Q: The target is Mini-circle protein: MPRMTTERTESIPRVDPSTTSGEREALEQWLDWHRATLARKCEGLDDAQLRTLSAAPSDLNLLGLVRHMAEVERGWFRNVLAGEKAAWIYATDEDNDRDIHVTDEDTYEEAYATWQAEIAHANALAAGHGLDDIGVGKHRGGKTYNLRWIYLHMIEEYARHNGHADLIRERVDGATGY

The starting minibinder is: MTEFMKMLLTKETVEDLDEAVEVLKLEQYSEHAYENADALRALVVEQKGKDPENPDYAKLIKRVDNVRERMDKPDR

A model of the two together, with the target as the first chain:
Amino acid sequence: MPRMTTERTESIPRVDPSTTSGEREALEQWLDWHRATLARKCEGLDDAQLRTLSAAPSDLNLLGLVRHMAEVERGWFRNVLAGEKAAWIYATDEDNDRDIHVTDEDTYEEAYATWQAEIAHANALAAGHGLDDIGVGKHRGGKTYNLRWIYLHMIEEYARHNGHADLIRERVDGATGY
Amino acid sequence: MTEFMKMLLTKETVEDLDEAVEVLKLEQYSEHAYENADALRALVVEQKGKDPENPDYAKLIKRVDNVRERMDKPDR
Repeated sequence: MPRMTTERTESIPRVDPSTTSGEREALEQWLDWHRATLARKCEGLDDAQLRTLSAAPSDLNLLGLVRHMAEVERGWFRNVLAGEKAAWIYATDEDNDRDIHVTDEDTYEEAYATWQAEIAHANALAAGHGLDDIGVGKHRGGKTYNLRWIYLHMIEEYARHNGHADLIRERVDGATGY
Repeated sequence: MTEFMKMLLTKETVEDLDEAVEVLKLEQYSEHAYENADALRALVVEQKGKDPENPDYAKLIKRVDNVRERMDKPDR
């Protein structure tokens, strides 16, 4: 579809979850809603704004939250569900929290692309599993988790961090909203 | 005794211990991960006691502790 000449920045698409779907669809739609919400909280800001620490003594920042969610997507879907043993994206031997501890060299362009790639990979893996399927990877001392639990945890994690993002965004430029 | 712990019986040098940390990282979510981390940490502490001014042992302890922390809170 051709774009109009108005020079408007289009908002990240976000689809409200159905209120009457079955369990699988509801989990997927709520996860997707929260994924889009984090992206929306980053819209229209430059890298310096996205790196801003707004809630001292916390080092949380919007860029760091995107990097963090890329790690979380990789950890739960590629490693716990599928057993891929993928390395951490940002964490290092010296700093487990290097995702959040952004530097002047870390950009949203890189973080967004990485995060979207992890989401696409996660969706492809999840499509091959039922909700009761136990992931072949182990976590937390050899515990296993089924896909239902992973979806619920992903939704919980995104919801918590989107709450953080709401407050951080408001302090950066005054924008509010879901 | 875990297979990881059997491997540790032959480890002495900083290089040996560094390699053991890399193996620990690859197996950090296994059923025996906590047990293996504890064993490696104890070995590094023992070697540090023999050469307490060598900064490499403190660095190795930090690395083991970071892997151990990841076992508990992989997604924060």

A: All structures, and all judgments of whether a mutation strengthens, weakens or maintains binding, are computed rather than measured.

Q: The first round changes the binder from E to Y at position 22 and D to G at position 75. What happens?

A: The predicted effect is positive, and this variant becomes the parent. Binder E22 sits near the target's D93, and binder D75 near its E157, so both mutations may relieve repulsion between acids. Y22 makes no steady contact, while G75 gives up hydrogen bonds to target W76 and H153 and only grazes H68. Elsewhere, binder K25 and Q28 gain contact with target W88. Neither mutation can be credited alone.

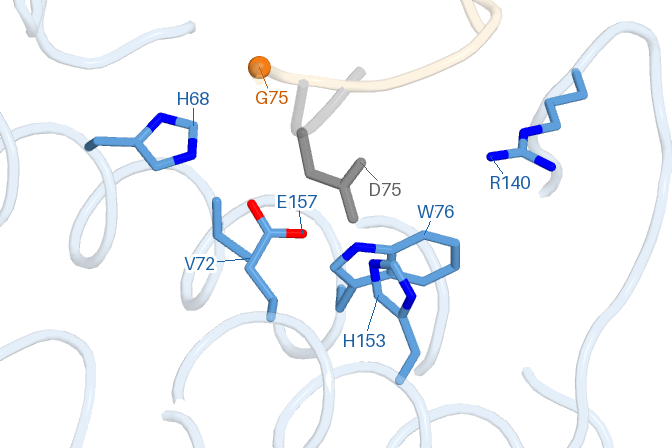
D to G at position 75 near target H68, W76, H153 and E157, with the old side chain gray, the new one orange and target residues blue. Throughout, dashed lines are the polar contacts of just the one model drawn; only those that persist from model to model count as bonds in the text.

Q: What about R to I at position 70?

A: It is predicted to bind worse. The parent's R70, in helix 4, rests against target W88 and N96 and hydrogen-bonds to the N96 backbone. Isoleucine's short, branched side chain may fit poorly there, though the variant cannot be placed reliably on the target.

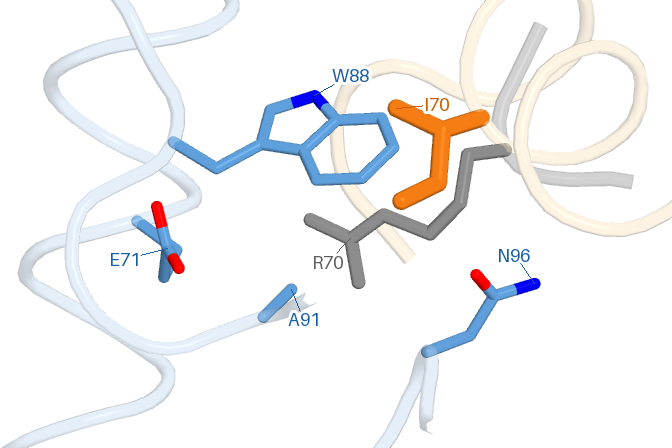
R to I at position 70, beside target W88 and N96.

Q: And G to N at position 75 with R to E at position 76?

A: The pair is predicted to diminish binding. The binder's terminal R76 forms salt bridges with target D59 and D97, which would probably repel a glutamate. The new contacts are uncertain, as is asparagine's share of the loss.

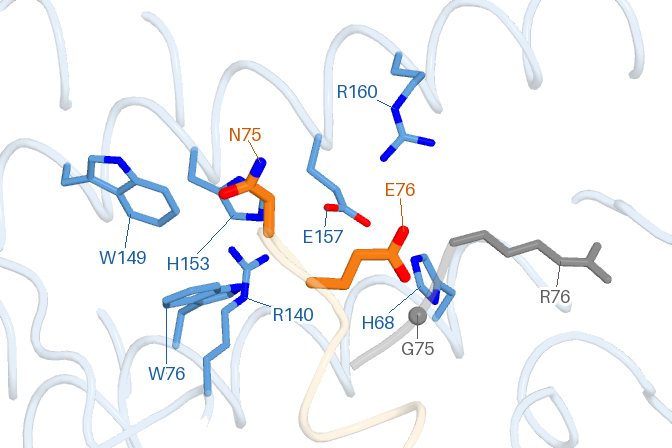
G to N at position 75 and R to E at position 76, overlaid on the parent's pose near target H68, E157 and R160.

Q: How do R to V at position 63 and D to F at position 72 fare?

A: Their predicted effect is negative. Binder R63 makes salt bridges with target D93 and E94, which valine cannot do. Binder D72 hydrogen-bonds to target R140 through its backbone, so phenylalanine's role is harder to infer, and no dependable pose settles it.

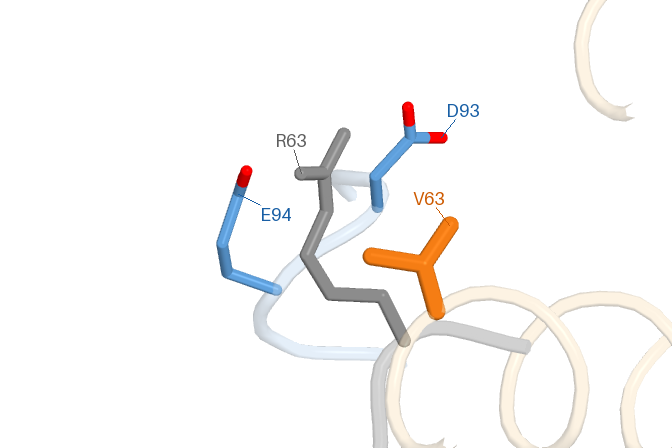
R to V at position 63, beside target D93 and E94.

Q: What if R to V at position 63 comes with R to G at position 70?

A: That variant is predicted to bind far worse, with no clear placement. It removes the binder side chains that reach target D93, E94, W88 and N96, and flexible glycine may also loosen helix 4.

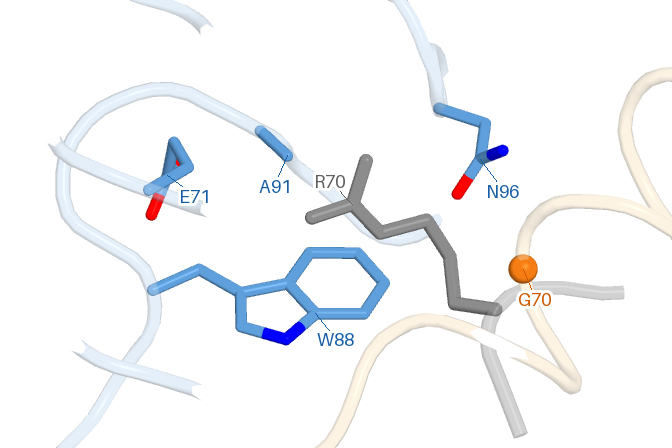
R to G at position 70, near target W88, A91 and N96.

Q: What does R to H at position 70 do?

A: It is predicted to diminish binding. Histidine is shorter and stiffer than arginine and may not lie as well along target W88 and N96, although its own contacts are unresolved.

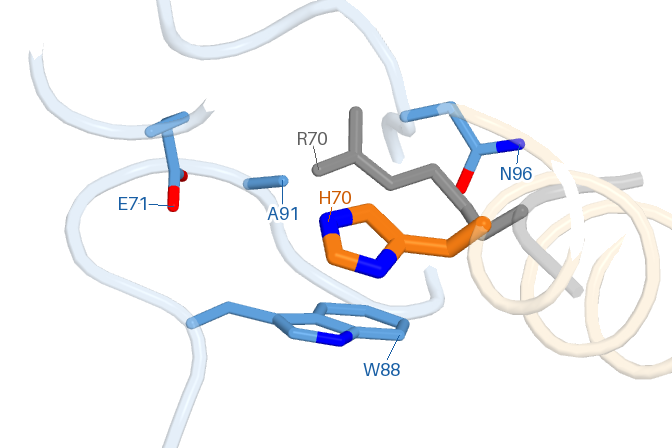
R to H at position 70, near target W88 and N96.

Q: And G to Q at position 75?

A: The predicted effect is negative. The parent's G75 only brushes target H68, and the variant's pose is uncertain, so contacts do not explain this. The binder's tail may benefit from glycine's small size or flexibility.

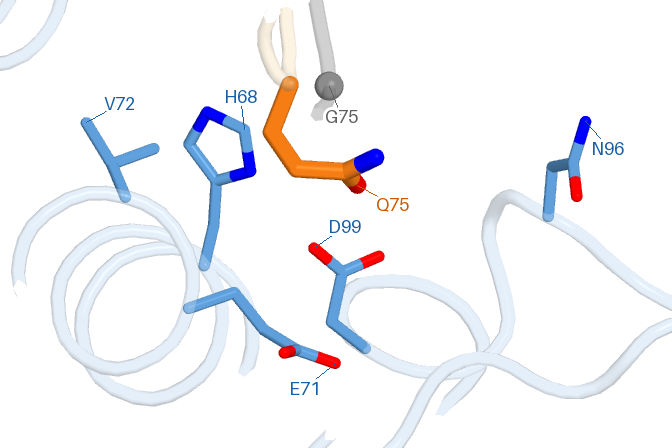
G to Q at position 75, near target H68, E71 and V72.

Q: What comes of K to Q at position 25 with N to T at position 66?

A: Predicted binding is far worse, and no reliable pose emerges. Binder K25 lies against target W88 and forms a salt bridge with D93, while binder N66 hydrogen-bonds to the backbone of target D93 and E94. Glutamine lacks the charge and threonine has less reach, so either could contribute.

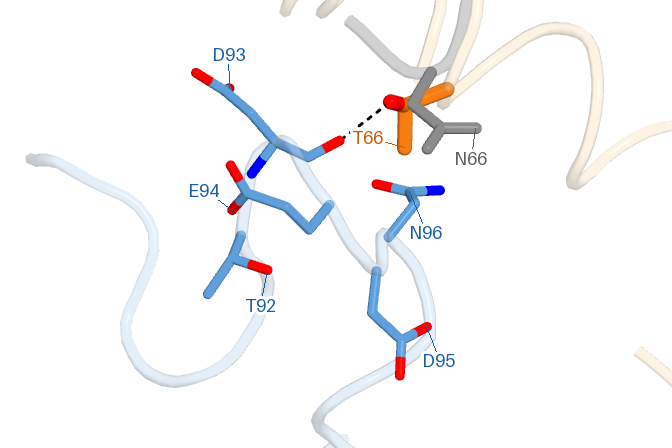
N to T at position 66, beside target D93, E94 and N96.

Q: This round pairs R to M at position 70 with P to M at position 74. What is the result?

A: The predicted effect is strongly negative. Arginine's hydrogen bond to target N96 is removed, along with a binder loop proline that lightly touches target W76 and H139. The new contacts are unknown, and the loss cannot be assigned to either mutation.

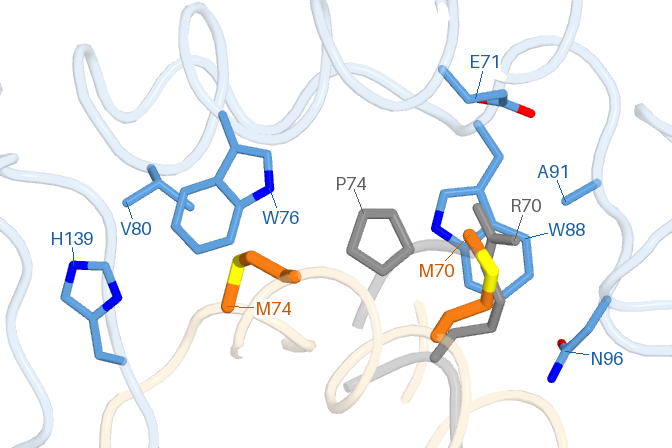
R to M at position 70 and P to M at position 74, near target W76, W88, N96 and H139.

Q: What about P to F at position 74 alone?

A: It is predicted to bind far worse, with no trustworthy placement. Proline's faint contacts hardly explain so large a loss. Its rigid ring may instead shape the binder's tail and help position R76.

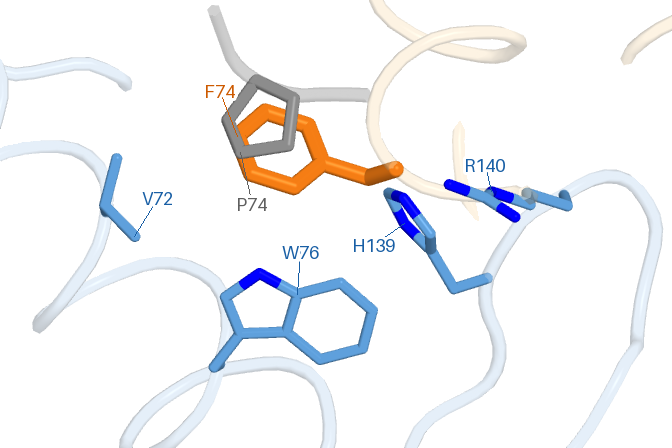
P to F at position 74, overlaid on the parent's pose near target W76 and H139.

Q: And Y to H at position 34 with R to V at position 76?

A: Together they are predicted to diminish binding sharply. Binder Y34, in helix 3, leans on target R140 and G141, and histidine offers a smaller ring. Valine cannot keep the salt bridges to target D59 and D97. Either could matter, as the variant's pose is undetermined.

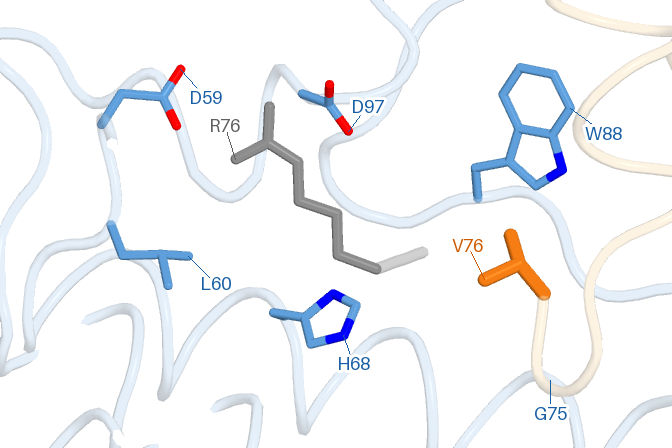
R to V at position 76, overlaid on the parent's pose near target D59, L60 and D97.

Q: How about R to K at position 70 with K to R at position 73?

A: The variant is predicted to bind far worse, despite keeping its charge. Lysine may not reproduce arginine's fit against target W88 and N96, while binder K73 only skims target R140. Without a reliable pose, the size of the loss is unexplained.

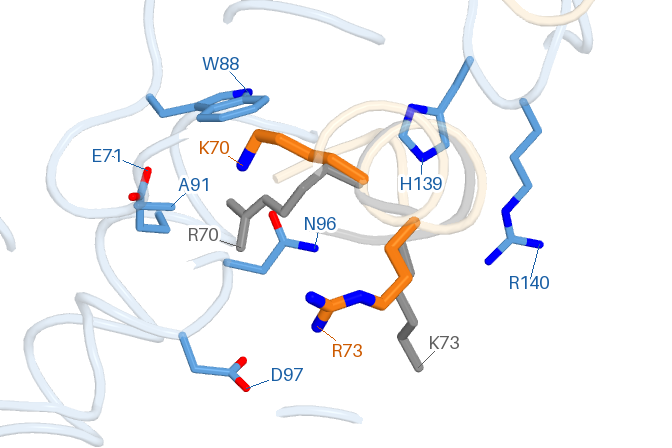
R to K at position 70 and K to R at position 73, overlaid on the parent's pose near target W88, N96 and R140.

Q: What follows from M to E at position 71?

A: The predicted effect is strongly negative. Binder M71 hydrogen-bonds to target H139 through its backbone, which glutamate could also do, so that contact offers no explanation. A charge may disturb this part of helix 4, but the variant's placement is unclear.

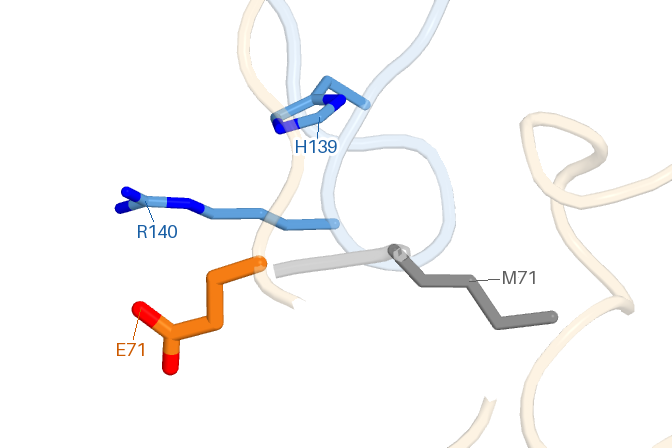
M to E at position 71, overlaid on the parent's pose near target H139 and R140.

Q: And K to Q at position 25 by itself?

A: It is predicted to diminish binding greatly, even without the mutation at position 66. Its contacts are unresolved, but neutral glutamine cannot form a salt bridge with target D93, which suggests that lysine's charge matters.

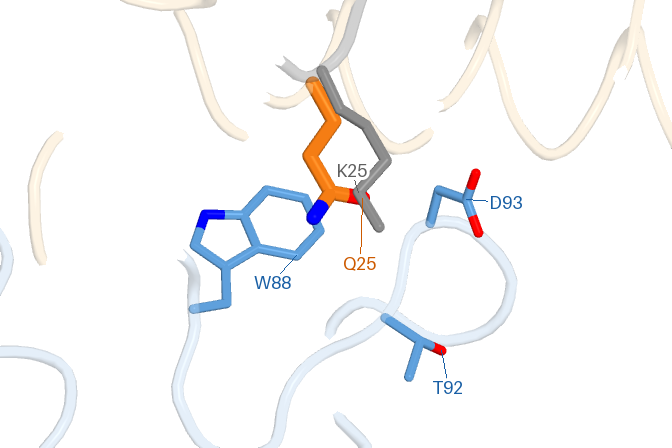
K to Q at position 25, beside target W88 and D93.

Q: What do V to I at position 21 and Y to E at position 22 do?

A: They are predicted to boost binding greatly, and this variant replaces the first-round parent. Local contacts do not explain why: binder I21, like valine, only grazes target D93, and the restored E22 again puts a like charge near it. Elsewhere, binder E27 gains a salt bridge with target K85. Binder Y29 trades a hydrogen bond to target N79 for contact with V80 and a backbone hydrogen bond with K138. Helix 2 may sit differently, but neither mutation is isolated.

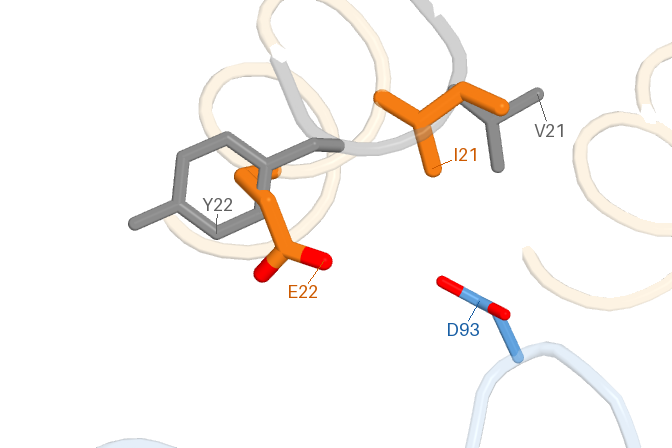
V to I at position 21 and Y to E at position 22, near target D93.

Q: On this parent, what does R to M at position 70 do?

A: It is predicted to bind better and is carried forward. Arginine lies against target W88 and hydrogen-bonds to the N96 backbone. Methionine loses that bond but nestles against both residues, and binder R76 gains contact with target I100. A flexible, nonpolar chain seems to suit this spot. The same mutation appears in a far worse variant earlier, but on another parent and with binder P74 also replaced.

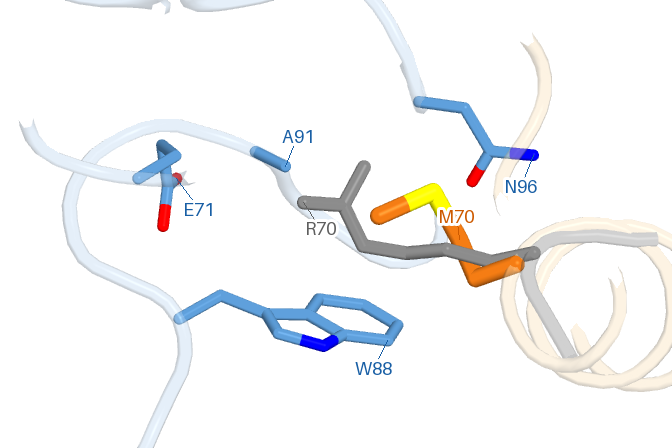
R to M at position 70, beside target W88 and N96.

Q: Which design ranks best overall?

A: The one from that round, which is predicted to bind far better than the start. It carries V to I at position 21, R to M at position 70 and D to G at position 75.

Its sequence is: MTEFMKMLLTKETVEDLDEAIEVLKLEQYSEHAYENADALRALVVEQKGKDPENPDYAKLIKRVDNVREMMDKPGR

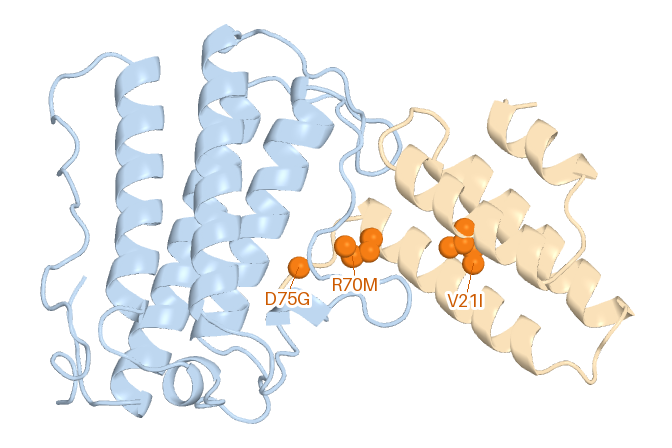
The whole final complex, with the target pale blue, the binder pale orange and side chains that differ from the start as orange spheres.

Q: What does this target want from a binder?

A: The predictions favor positive side chains facing its acidic loops: binder K25 and R63 at target D93, and binder R76 at target D59 and D97. Binder Y29 and Y34 lay aromatic rings along the target loop from K138 to G141. Polar contacts complete the interface, with binder N66 and E69 at target N96, binder Q28 at target W88, and binder E27 at target K85.

On the binder, they also favor I21 together with E22, methionine at position 70 in that setting, and a tail with P74 and G75. They argue against neutralizing K25, making M71 acidic, replacing P74, or putting isoleucine or histidine at position 70. Removing R63 or R76 also looks unfavorable, though that evidence comes only from paired mutations.